# Mutating a nanobody against a bacterial lyase-family enzyme

The target was a bacterial enzyme of the catechol 2,3-dioxygenase-like lactoylglutathione lyase family. The site comprised two helical stretches and nearby loops, with both charged and nonpolar side chains.

Target sequence: MAPQVSALDHLVLTVSDPEASVAFYTRVLGMRAERFLPADGTTRTALLFGAQKINLHVAGSEFAPHARAPRPGSADLCFLSPAPLSDWRAHLGALGVAVEEGPVPRTGATGPILSIYVRDPDGNLIEIANPAP

Starting nanobody sequence: QVQLVESGGGLVQAGGSLRLSCAASGRTFSGLIMAWFRQAPGKEREFVAAVRRSGSTEYADSVKGRFTISRDNAKNTVFLQMNSLKPEDTAVYYCAAALFDVEKFVPEGLDYWGQGTQVTVSS

Modelled complex:
Amino acid sequence: MAPQVSALDHLVLTVSDPEASVAFYTRVLGMRAERFLPADGTTRTALLFGAQKINLHVAGSEFAPHARAPRPGSADLCFLSPAPLSDWRAHLGALGVAVEEGPVPRTGATGPILSIYVRDPDGNLIEIANPAP
Amino acid sequence: QVQLVESGGGLVQAGGSLRLSCAASGRTFSGLIMAWFRQAPGKEREFVAAVRRSGSTEYADSVKGRFTISRDNAKNTVFLQMNSLKPEDTAVYYCAAALFDVEKFVPEGLDYWGQGTQVTVSS
């Protein structure tokens, strides 16, 4: 049997302003940030959620090896949440964050989903979805 | 890690003018969305004006046409020019900054706050 991958462990986002990205992903999306200051003095940041993480690269200062054409704002990401979208709309409203679209039905990896869309600080499209029956 | 310091408050007669300044330090100012809020005694903090990274501006309805927000990125400073002042404008004015864009400016969406400067408009 040919070898297979089983899961997405992490991805890298290239960001213009890591402090802005950390603020958004933690305060808006409820992720946890881990920061490391290695002996070389460069700050490294990961955003943790569920069993996955997003590693941040600062545009122009990406760690090798990296994507061939790393660009802020080039990602479309869908995150699943067990919280109802009504709770998400209230939460986003309490922070003043715009919902660009939704709720709308979409097709997820494991079945239908109901989604709303927001933008992160670099303009990446962020989909927040509930599984649909 | 951002410090905001307001200045320019004071006592002024109705119909007069004041210019508030807010100096920012601690990171690149051009990356911040800058805003003014105010709080009158016994009231909640309310939005006054904002200037986004693009330079686009937004105003509360109660101040449109009378107040002008501007920013000088070289001096890390945001200003609020207040003309045609009314007694209802009496409040503590706070400079605030956001790290990410919002559709509506509410206090919970701001990341940094100044200490405030008093503006008193006498009739």

All structures and binding effects described here were computed, not measured. Residues are numbered sequentially along each chain, not by an antibody scheme. Each mutant was built from and compared with the template, the best design up to that point.

## 1. F100N

F100, in the binder's CDR3 loop, lay against target A23, F24, V28 and P121. Replacing it with asparagine was predicted to be very harmful. The mutant could not be placed reliably on the target, probably because a small polar amide was a poor substitute for a ring on this nonpolar patch.

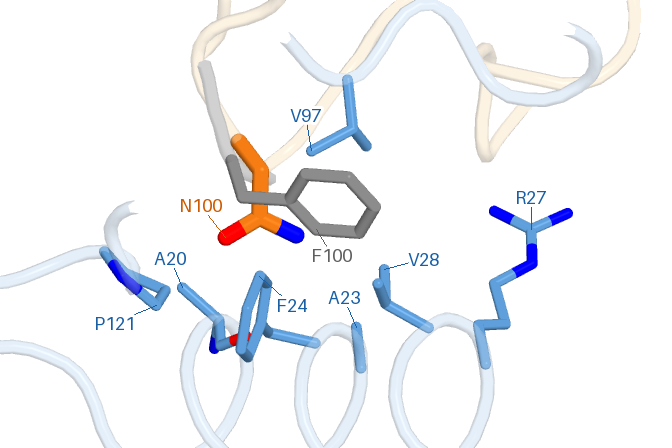
F100N near target A23, F24, V28 and P121, with the old side chain gray, the new one orange and target residues blue. Each close-up shows one of several predicted models, with close polar atoms joined by dashes; the discussion ignores those that don't recur across predictions.

## 2. L99V

The neighboring binder residue, L99, rested on target E19, A20 and A23. With valine there, the mutant came out far behind in the prediction, and its position on the target was uncertain. Valine is also hydrophobic but shorter, so reach likely mattered.

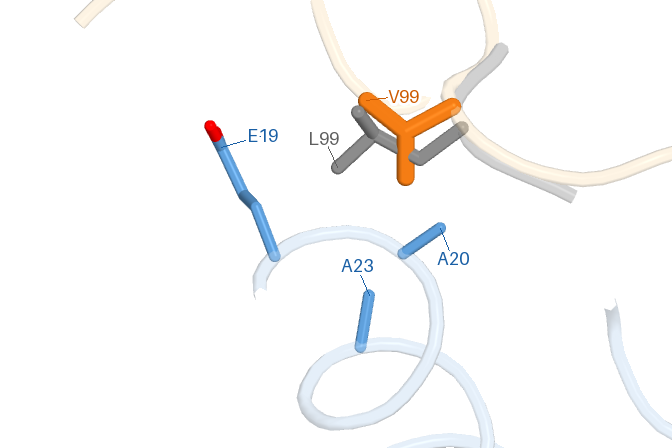
L99V beside target E19, A20 and A23.

## 3. E103V/E108L/L110A

In CDR3, E103 formed a backbone-to-backbone hydrogen bond with target G96 and touched target A98. E108 made a backbone hydrogen bond to target R27, which L110 only grazed. The triple mutant was a poorer predicted binder. No dependable binding arrangement emerged, and no single mutation could be blamed.

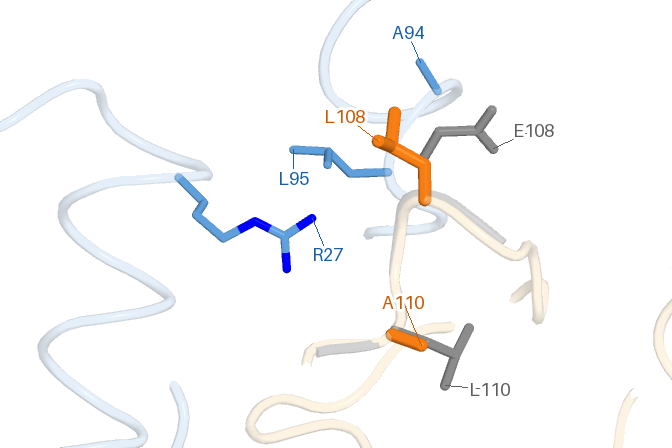
E108L and L110A near target R27, A94 and L95.

## 4. R27V

The binder's own R27, in CDR1, formed salt bridges with target D17 and E19. Valine was predicted to be harmful, and the modelled complex became uncertain. A short, neutral side chain cannot pair with carboxylates, which plausibly explained the loss.

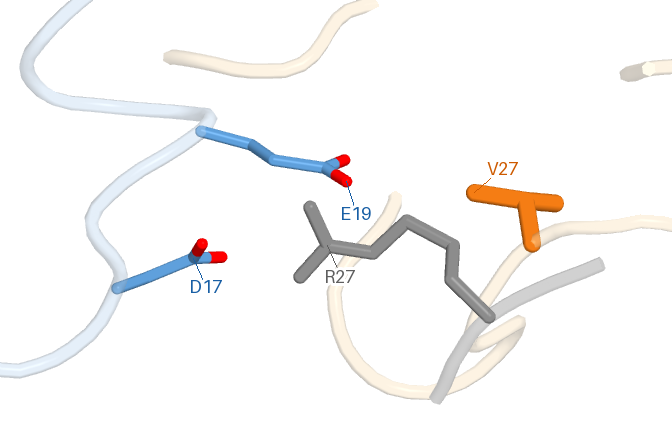
Binder R27V opposite target D17 and E19.

## 5. F100W

Here binder F100, on the target patch of A23, F24, V28 and P121, became tryptophan. The result was a much poorer predicted binder with no settled placement. Since asparagine had also fared badly, the patch seemed to require both nonpolar character and a suitable shape, and the indole may have been too bulky.

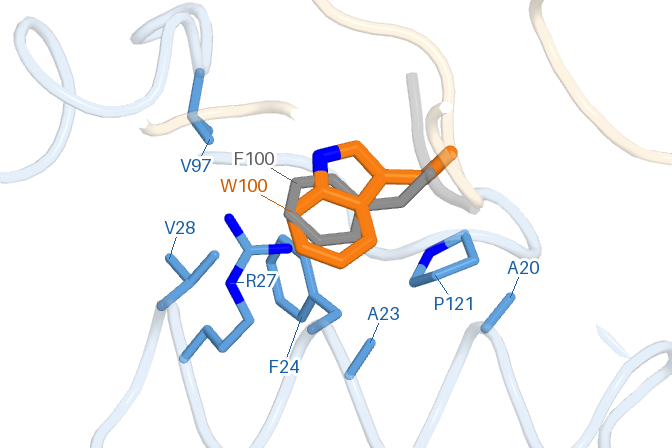
F100W near target A23, F24, V28 and P121.

## 6. A98L/E103V/L110A

Binder A98, in CDR3, had no consistent target contact. E103 touched target G96 and A98, and L110 brushed target R27. This combination came out ahead in the prediction and became the template, carrying all three mutations forward.

L98 remained uninvolved with the target, V103 and A110 kept their predecessors' contacts, and binder K104 lost its backbone hydrogen bond to target G96. The contacts did not explain the gain, nor could it be assigned to one mutation.

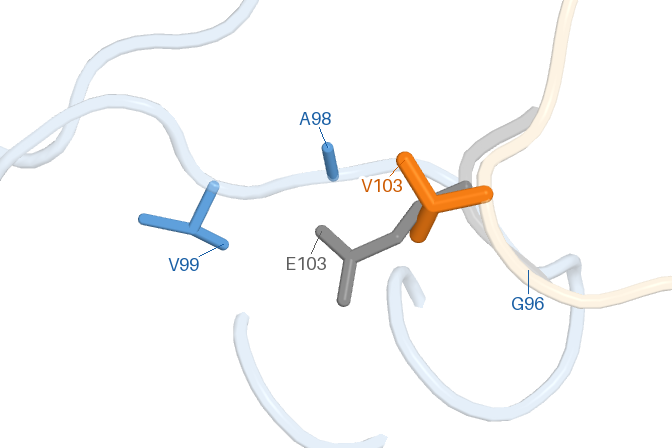
E103V beside target G96, A98 and V99.

## 7. E108L

Binder E108 engaged target R27 through a backbone hydrogen bond. Leucine was predicted to be helpful and joined the template. L108 kept that bond and added contact with target A94 and L95, while binder F100 reached target V97. Either the added packing or the removal of a charge near nonpolar residues could have helped.

This mutant differed from mutant 3 only by A98L. That mutation therefore mattered in this background, perhaps by shaping CDR3.

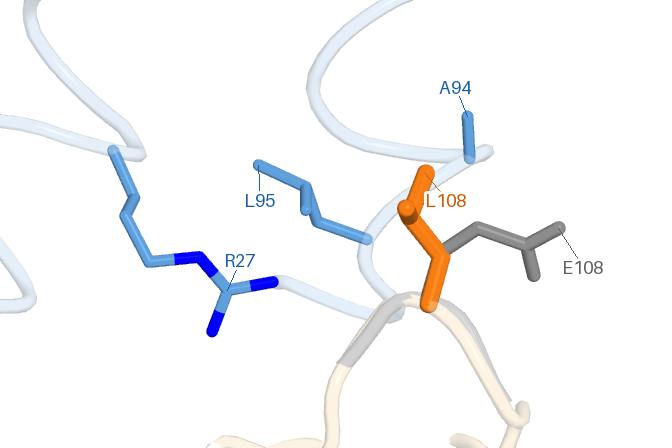
E108L beside target R27, A94 and L95.

## 8. D111P

D111, in CDR3, formed a salt bridge with target R27. The proline mutant fell far behind in the prediction. P111 merely lay against the arginine, and binder F100 shifted from target V97 to P121. The lost charge pairing was the likely cause, although proline may also have strained the loop.

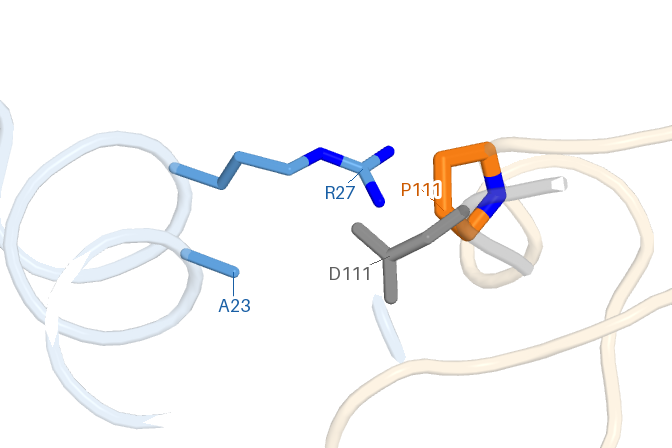
D111P near target A23 and R27.

## 9. G109I

Binder G109 made only glancing contact with target R27 and L95. Isoleucine gave a poorer predicted binder. I109 gained a backbone hydrogen bond to target R27 and leaned on L95, but binder L108 lost target A94, and F100 traded target V97 for P121. The added bulk apparently disturbed its neighbors, or the loop needed glycine's flexibility.

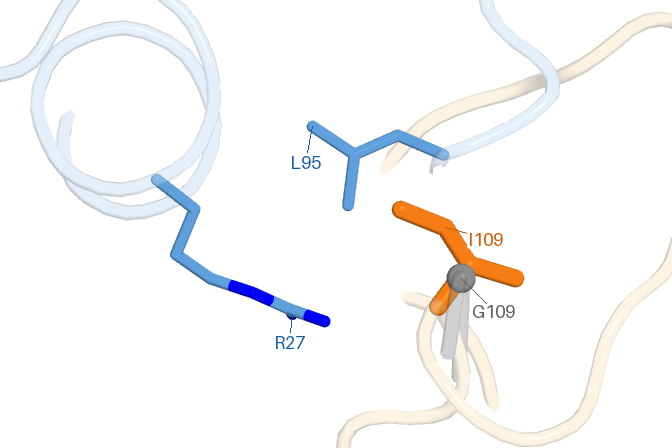
G109I beside target R27 and L95.

## 10. V103L

Binder V103 hydrogen-bonded to target G96, backbone to backbone, and touched target A98. Lengthening it to leucine was predicted to be harmful. L103 kept both interactions, though binder F100 again moved from target V97 to P121. Local contacts offered no explanation, but β-branched valine may have supported the backbone geometry better.

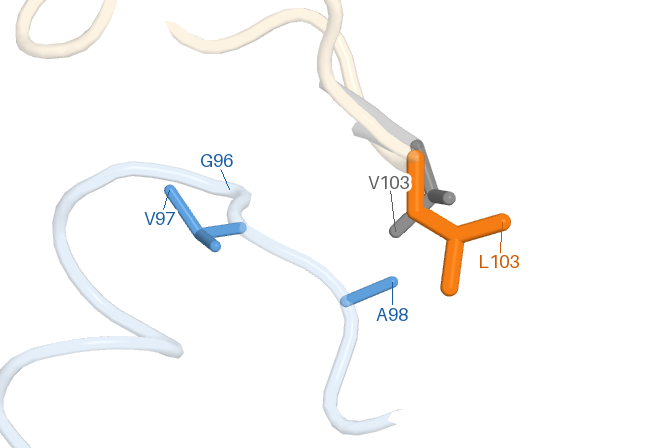
V103L beside target G96, V97 and A98.

## 11. S54D

S54, in the binder's CDR2, made no lasting contact with the target. Aspartate was predicted to be harmless but brought no gain, so the template kept serine. D54 also stayed clear of the target, presumably leaving its charge with little to act on.

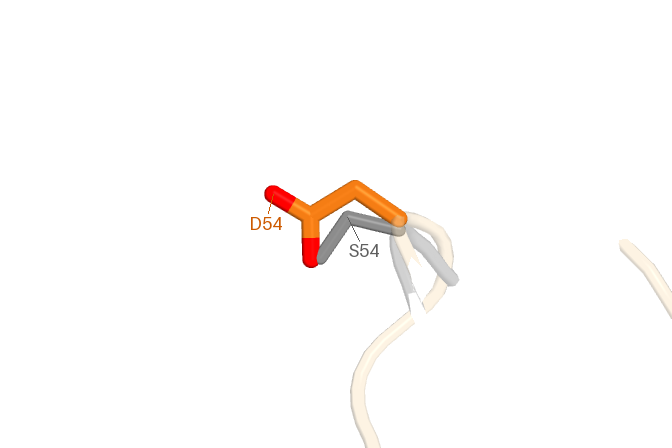
S54D, with no target residue close enough to draw.

## 12. L99V

Binder L99, still resting on target E19, A20 and A23, was changed to valine in the current template. The mutant was a far poorer predicted binder and could not be positioned with confidence. The intervening mutations evidently had not relieved the need for leucine's length or shape.

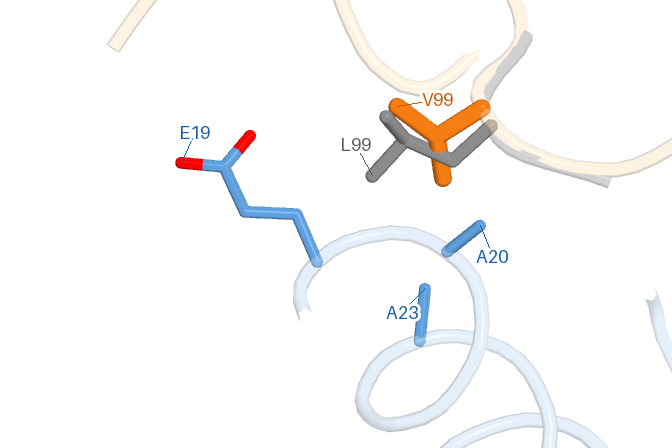
L99V near target E19, A20 and A23.

## 13. F29V

F29, in the binder's CDR1, had no regular target partner. The valine mutant came out ahead in the prediction and became the template. V29 had no such partner either, so contacts did not account for the result. An indirect effect on the loop bearing binder R27 was one possibility.

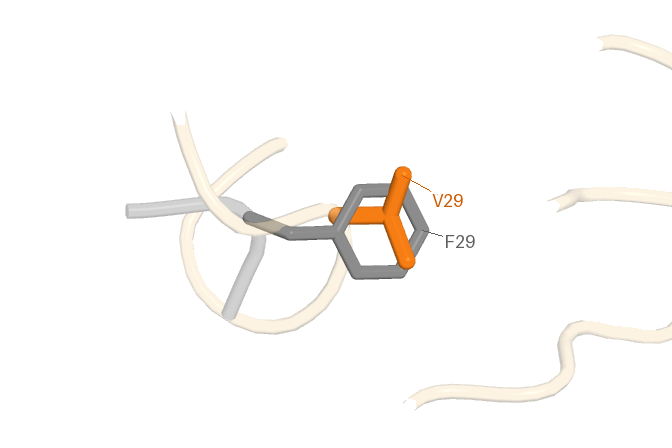
F29V, with no target residue near enough to be shown.

## 14. L108G

Binder L108 touched target A94 and L95 and made a backbone hydrogen bond to target R27. Glycine came out about level in the prediction, and leucine was retained. G108 preserved the hydrogen bond but lost the packing. The gain in mutant 7 therefore probably owed more to removing glutamate than to adding leucine's contacts.

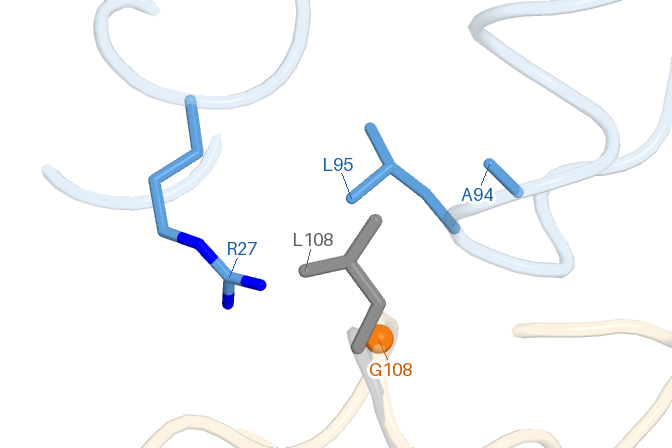
L108G near target R27, A94 and L95.

## 15. F100L

In this template, binder F100 covered target A23, F24, V28 and V97. Substituting leucine produced a poorer predicted binder. L100 held on to A23, F24 and V28 but missed V97, and binder L99 lost target A20. Leucine seemed to offer suitable chemistry with too little surface, leaving phenylalanine the best fit among the residues tried.

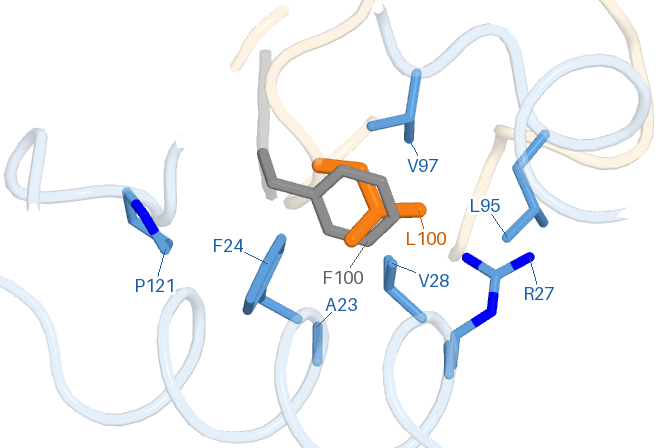
F100L near target A23, F24, V28 and V97.

## 16. L99V/V103L/V106E

In CDR3, L99 contacted target E19, A20 and A23, V103 contacted target G96 and A98, and V106 rested on target L95. Together, the three mutations were predicted to be very harmful.

V99 no longer reached target A23, L103 kept its contacts, and E106 touched target A94 instead of L95. Binder L108 also lost L95, and F100 exchanged target V97 for P121. L99V and V103L had each been unfavorable alone, so the effect of V106E could not be separated.

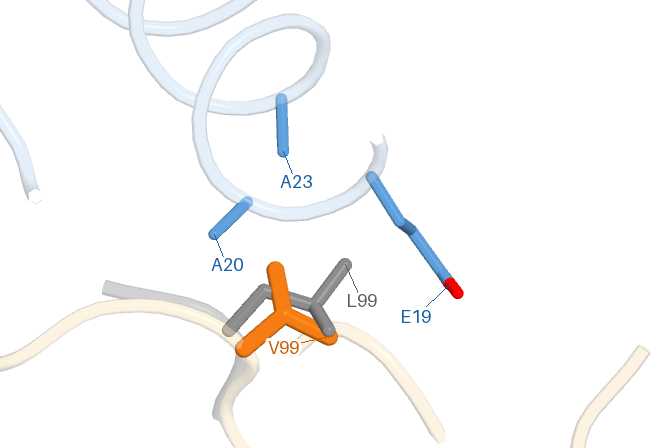
L99V alongside target E19, A20 and A23.

## 17. Y112G

Y112, at the end of CDR3, hydrogen-bonded to target E19. The glycine mutant came out far behind in the prediction, with no trustworthy placement. Removing the side chain probably cost both that bond and the ring's support of the loop.

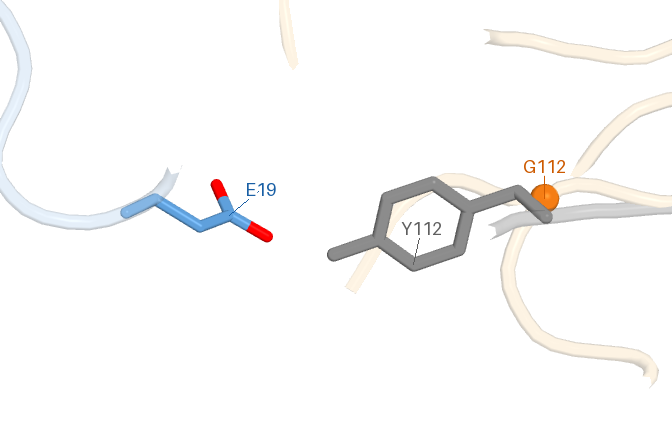
Y112G near target E19, with the mutant laid onto the template's pose.

## The final design and what the target favors

The best design was mutant 13, which carried F29V/A98L/E103V/E108L/L110A. It was a far better predicted binder than the starting nanobody, and its interface was modelled with confidence.

Final nanobody sequence: QVQLVESGGGLVQAGGSLRLSCAASGRTVSGLIMAWFRQAPGKEREFVAAVRRSGSTEYADSVKGRFTISRDNAKNTVFLQMNSLKPEDTAVYYCAALLFDVVKFVPLGADYWGQGTQVTVSS

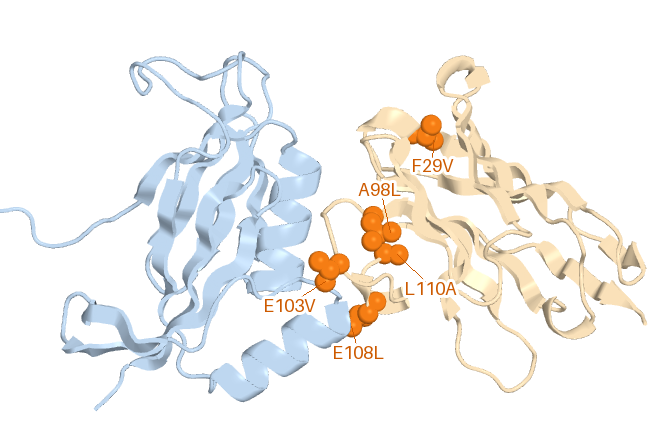
The final complex, with the target pale blue, the binder pale orange and side chains that differ from the start as orange spheres.

The predictions favored a closely fitted hydrophobic center: binder L99 on target E19, A20 and A23, and binder F100 on target A23, F24, V28 and V97. Around it, they favored complementary polar groups, with binder R27 facing target D17 and E19, Y112 bonding to target E19, and D111 pairing with target R27.

Along target A94 to A98, binder V103 supplied a backbone hydrogen bond and was preferred to leucine, while V102 and V106 added packing that was never tested alone. Binder position 108 did better with leucine than glutamate but accepted glycine. Binder L98 and V29 appeared to help indirectly.

The changes to avoid, according to the predictions, were shortening L99, making F100 smaller, larger or polar, placing a bulky residue at G109, and removing the binder's partners for target D17, E19 and R27.